Fitting a nanobody to a rhodanese-like protein from Tahibacter

How does a binder grip a surface with so many small side chains? This site on the Tahibacter rhodanese-like domain-containing protein is mostly helix and loop, with alanines scattered among larger hydrophobic, polar and charged residues. A partner must cover the nonpolar patches without leaving buried polar groups unpaired.

The target sequence is: MSLRARSVLAFATFAIGGLAAVAGSSQPPLAGDEVAAVDLAGWLRERREKLCVLDARSADAFDAGHLPGARRLADSAASDDGDTVVVYADRDVDAGVADALRRQSAARVLRLHGGLRAWNDEVLFPVLRGDASAGQRQRFEARAALSRYFGGTPRQLDPGEAAGRTRSRRGC

The starting binder, a 115-residue nanobody, is: EVQLVESGGGLVQAGESLRLSCAASGSIANALIAGWYRQPPGKQREGVAAILAGVVLNYAESVKGRFAISKANAKNTVYLQMNSLRPEDTAVYYCKVVLNGREYWGQGTQVTVSS

Backbone model:
């Protein structure tokens, strides 16, 4: 995991905390206080300073597998020092958790859109369908690089192979 | 500044119940974290049950279905109801509250479960 952690700050300015909409189809994907899993993965790979990732799940869930560098919210010290806090659960986190964090800290509090499931599906185990367009292949290649960095397994399906077979989550 | 005082620990037989109380010296209605943690003999402190942001209940798998955490804001008290106690529940139990950017711990109360 930490073997790839030599980068200094070359964090690209991205225009905002949101994601670019998929061309020709859809709407902005995220609320202003959310971050996509692939963007969080980029921040973690770049070792963005003063980023704190908090897991709102139980100790047993955390021990079974968690985001890289995450700490349990239940074990947090009140004196944590960060400019940005990302909180997550198995799926979307309860809005009350994010609100409570904002009352305790001046940090920018973001929620991981789709939680650990999105991390697993989009970062660790992205899947490219056999009938994917060139654009889909290009986006997949970027996700595959993140997947390999974090110890996941990107998968490219043959034509006709069913998508959606998922591996069980296996942490660390 | 908040002080926490635990009570309700003791020696019991396996299968029995105990109720731990954590009385706070001030309001805990807005606590980010209110929880119970335990340190078994010779082991590190581990989480048992917590209320996160007043809404999310976290339990250790080993106590799920047997223990219940609650918070009575009108009484500034956090409770842990412990049913069907087992010898492996033997530990010093600690209350923790995170409030206004500060972390507060109680002194701990011993729970001993004999077979």

All structures and binding outcomes here are computed, not measured. Numbering runs sequentially along each chain and follows no antibody scheme. Each round makes substitutions in the parent, the best binder so far, and is compared with it.

Binder Y59, in CDR2, only grazes target S58 and D60. What does Y59F do to predicted affinity? It lowers it sharply, and the parent stays. The variant cannot be placed reliably on the target. Only a hydroxyl is removed, so that group may matter, though the sparse contacts do not explain why.

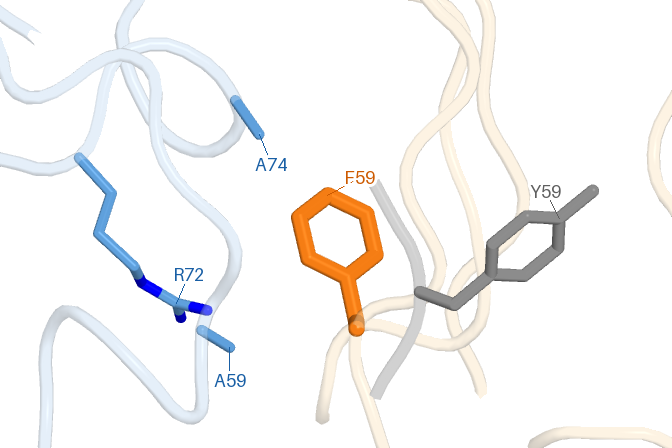
Y59F near target A59, R72 and A74, with the old side chain gray, the new one orange and target residues blue. Here and below, any dashes link polar atoms that lie close in one sampled model; a bond that most other predictions lack is treated as absent in the text.

Next door, binder N58 rests against target S58. Gain, loss or no change from N58G? A large predicted loss, and glycine is not kept. No dependable binding arrangement emerges. Removing the side chain probably costs its contact and may also loosen CDR2.

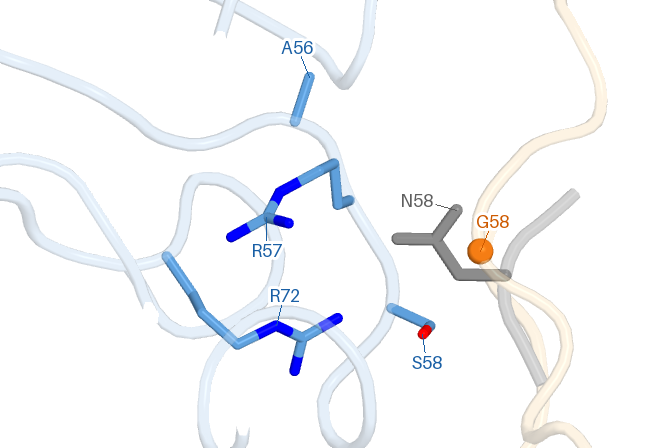
N58G beside target A56, R57, S58 and R72.

In CDR1, binder I33 lies against target A74. How would you characterise the binding outcome of I33Y? Predicted binding is severely impaired, so the parent stands. The modelled complex is uncertain, but an aromatic ring may be too bulky for this space.

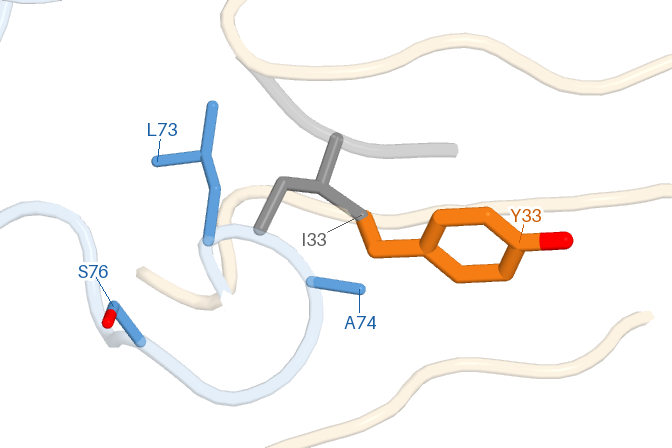
I33Y with target L73, A74 and S76.

Binder I33, still touching target A74, now becomes proline. What does I33P do to modelled affinity? It lowers it, and isoleucine stays. Again the binder's placement is unresolved. Proline restricts the backbone and, like tyrosine, probably fails to reproduce isoleucine's branched shape.

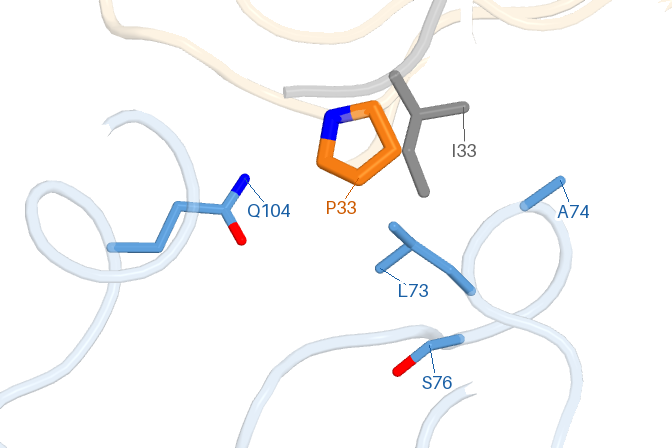
I33P with target L73, A74, S76 and Q104.

Binder V56, in CDR2, makes only glancing contact with target A56 and V97. Does V56R bring a gain, a loss or no change? A predicted gain, and this becomes the parent. R56 packs against both residues, hydrogen-bonds to the target A56 backbone and forms a salt bridge with target D94. Elsewhere, binder E103 gains contact with target A77. Arginine probably suits the spot because its long stem covers nonpolar surface while its charged tip reaches partners unavailable to valine.

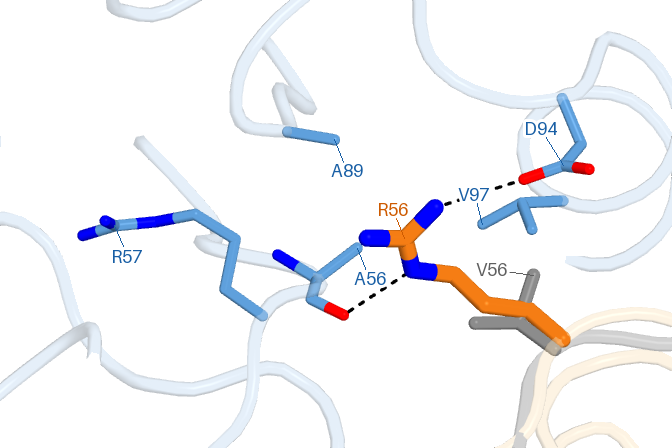
V56R among target A56, D94 and V97.

In CDR3, binder G101 hydrogen-bonds through its backbone to target Q104, and binder E103 leans on target A77. How is binding best described with G101R and E103T together? It is predicted to improve, and both are carried forward. R101 keeps the original bond, adds one to the target Q104 backbone and lies along target Q104 and S105. T103 hydrogen-bonds to the target A78 backbone, and binder I33 gains contact with target L73. The added bonds plausibly help, but neither substitution can be credited alone.

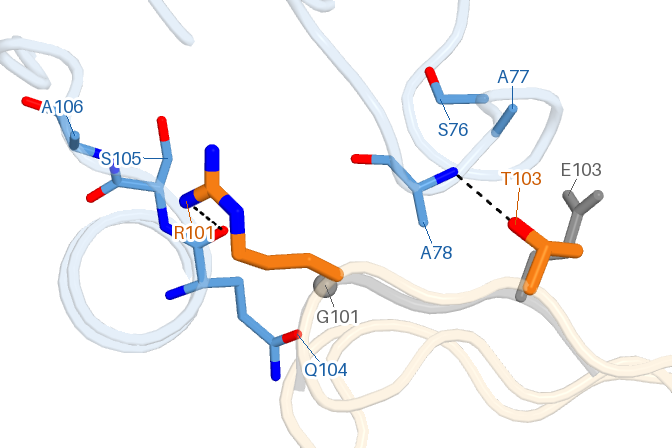
G101R and E103T with target A77, A78, Q104 and S105.

Binder A53, in CDR2, sets its methyl against target V97. What does A53G do to expected affinity? It raises it, giving a new parent. G53 only brushes target G96 and A100, but binder V55 now meets target G96. Glycine's small size or backbone freedom may let the loop settle closer.

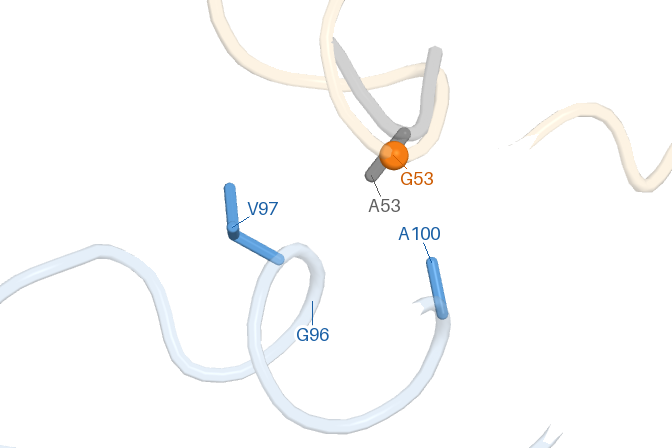
A53G beside target G96, V97 and A100.

In this parent, binder N58 hydrogen-bonds to target R72 and the target A56 backbone. Gain, loss or no change from N58E? A predicted loss, so asparagine stays. E58 instead touches target R57 and bonds to the target S58 backbone, while binder R56 loses its packing against target D94. Asparagine's amide can both donate and accept hydrogen bonds, a likely advantage over glutamate and glycine alike.

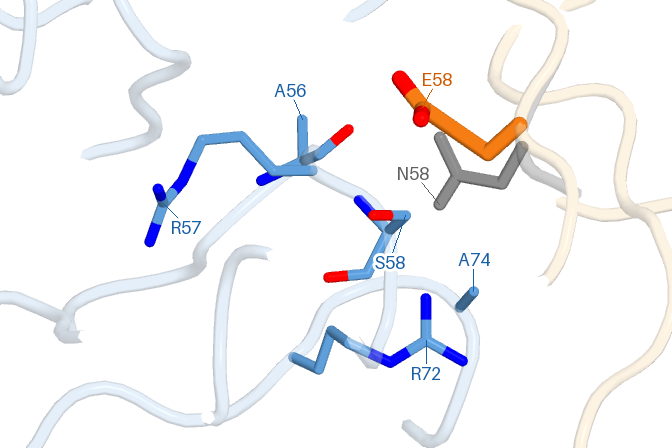
N58E with target A56, R57, S58 and R72.

Binder L32, in CDR1, nestles among target L73, A100, L101 and Q104. How would you characterise binding after L32Y? It is badly impaired in the prediction, and leucine is retained. Y32 touches the same four residues, but packing is lost between binder I33 and target L73, and between binder R56 and target D94. The larger ring may prop the surfaces apart.

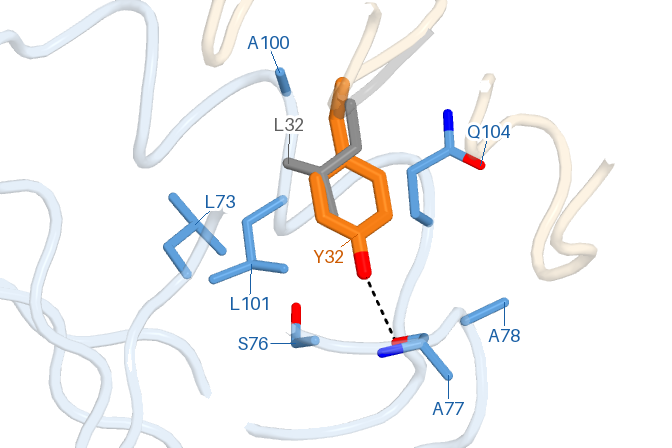
L32Y among target L73, A100, L101 and Q104.

Binder K96, in CDR3, hydrogen-bonds to the backbone of target A74 and S76. What does K96N do to predicted affinity? It lowers it greatly, leaving the parent in place. N96 holds no lasting contact. Binder N58 picks up target R57, but binder L52 loses target L73 and A74, and binder R56 no longer packs against target A56. Asparagine is probably too short to reach the carbonyls that lysine anchors.

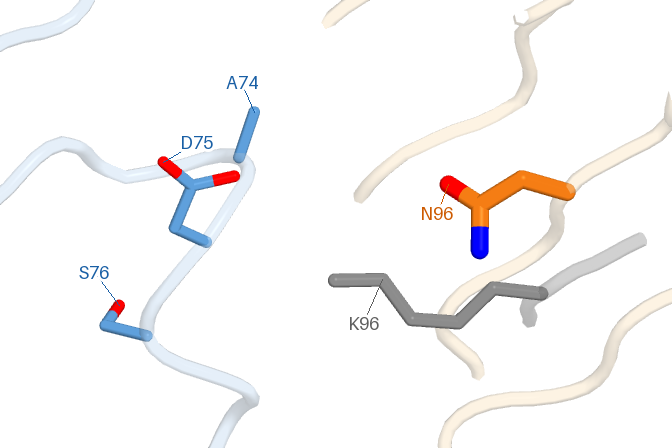
K96N near target A74, D75 and S76.

Binder L52, in CDR2, covers target A56, L73 and A74, while binder R102, in CDR3, skims target A78. Gain, loss or no change from L52R with R102H? A large predicted loss, and neither is kept. The model finds no convincing fit. Putting a charge on a hydrophobic patch is a plausible cause, although the two effects cannot be separated.

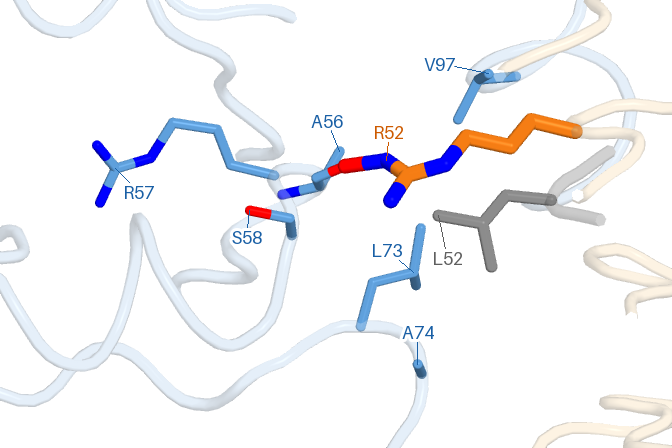
L52R with target A56, L73 and A74.

Binder Y59 now just brushes target S58. How would you describe the outcome of Y59W? Modelled binding is strongly impaired, so tyrosine stays. W59 reaches target L73 and A74 and forms a hydrogen bond between its backbone and that of target A59, while binder V55 gains target V97. However, binder I33 loses target L73 and A74, and binder L52 loses target A56. Tryptophan seems to displace existing packing and, like phenylalanine, lacks tyrosine's hydroxyl.

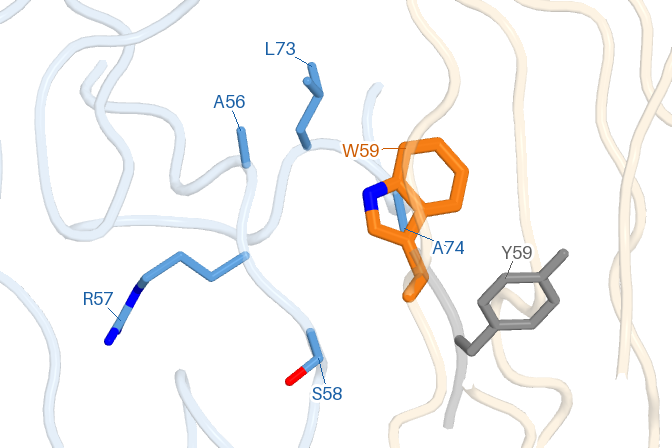
Y59W near target S58, L73 and A74.

Binder L99, in CDR3, has only marginal contact with target Q104. What does L99H do to affinity? Nothing meaningful; predicted affinity holds steady, and the parent is retained. H99 touches that glutamine just as lightly, suggesting that this side chain contributes little to the interface.

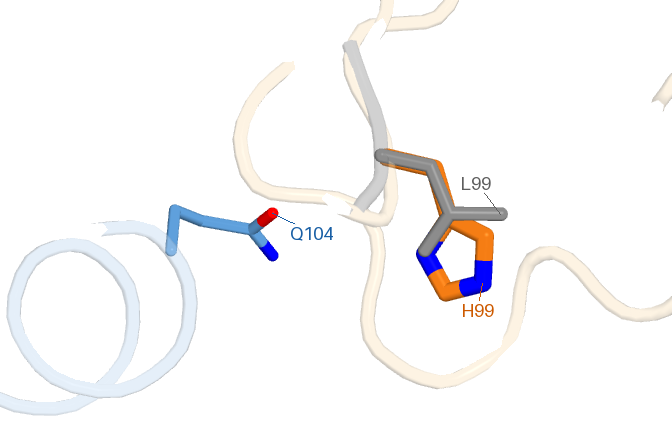
L99H beside target Q104.

Binder I33 sits against target L73 and A74, and binder R102 hardly reaches target A78. Is I33W with R102H a gain, a loss or no change? A large predicted loss, and both are dropped. W33 keeps isoleucine's partners, while H102 has no consistent contact. Binder N58 gains packing and a backbone bond with target R57, and binder K96 forms a salt bridge with target D75. Yet binder Y37 loses its hydrogen bond to the target A74 backbone, and binder L52 and R56 lose packing against target A74 and A56 respectively. Crowding at position 33 would agree with I33Y, but R102H may contribute.

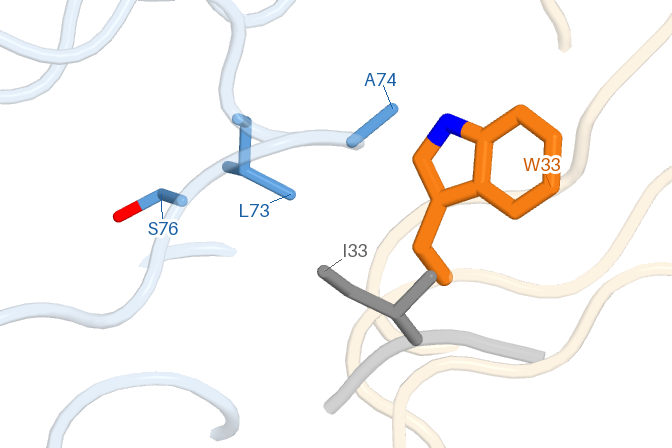
I33W with target L73, A74 and S76.

Binder T103 hydrogen-bonds to the target A78 backbone. How would you characterise the outcome of T103I? Predicted binding is impaired, and threonine stays. I103 rests on target A77 without that bond, and binder I33 loses target L73. A short hydroxyl-bearing side chain appears more useful here than the packing offered by isoleucine or the original glutamate.

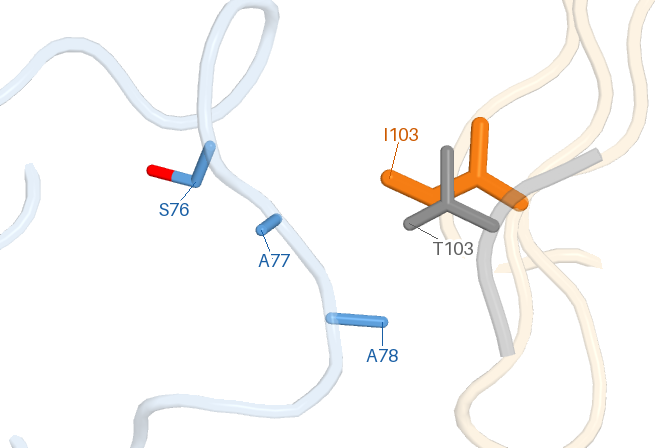
T103I beside target S76, A77 and A78.

Binder L99 still lies at the edge of contact with target Q104. What does L99Y do to computed affinity? It leaves it about the same, and the parent is unchanged. Y99 also only grazes that residue. As with histidine, the side chain probably has too little contact to matter.

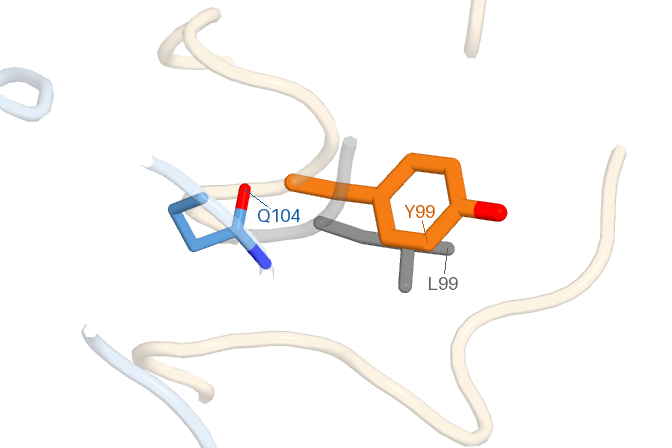
L99Y beside target Q104.

Binder G53 lightly touches target G96 and A100, while binder R101 lies against target Q104 and hydrogen-bonds with it. Gain, loss or no change from G53T with R101K? A large predicted loss, and neither is adopted. No trustworthy complex is obtained. Threonine may crowd a position where glycine outdid alanine, and lysine may not reproduce arginine's bonding, but this round isolates neither.

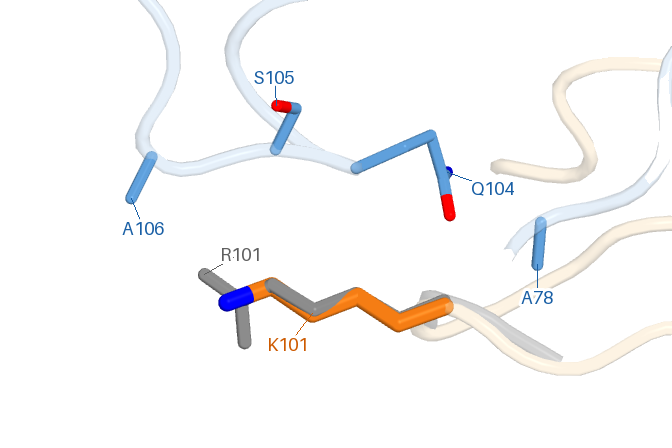
R101K near target A78, Q104, S105 and A106.

The best design overall carries A53G, V56R, G101R and E103T. It is predicted to bind far better than the start, with a confidently modelled interface.

Its sequence is: EVQLVESGGGLVQAGESLRLSCAASGSIANALIAGWYRQPPGKQREGVAAILGGVRLNYAESVKGRFAISKANAKNTVYLQMNSLRPEDTAVYYCKVVLNRRTYWGQGTQVTVSS

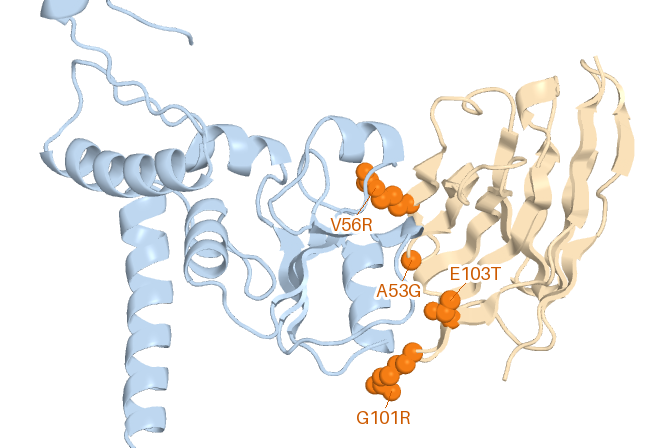
The whole final complex, with the target pale blue, the binder pale orange and side chains that differ from the start as orange spheres.

What, then, does this target want? The predictions favor aliphatic side chains at binder L32, I33 and L52, gathered around target L73 and A74, although the evidence at 52 comes from a paired substitution. Around them they favor hydrogen bonds to the target's backbone: binder Y37 to target A74, binder K96 to target A74 and S76, binder N58 to target A56, and binder T103 to target A78. Arginine suits binder position 56, where it reaches target D94, and may suit 101, beside target Q104, though it is never tested alone there.

The predictions also favor glycine at binder position 53 and tyrosine at 59, while 99 tolerates both replacements tried. They argue against aromatic bulk at 32 or 33, proline at 33, glycine or glutamate at 58, a shorter side chain at 96, isoleucine at 103 and, more tentatively, charge at 52. New contacts are not expected to help when they come at the cost of the central packing.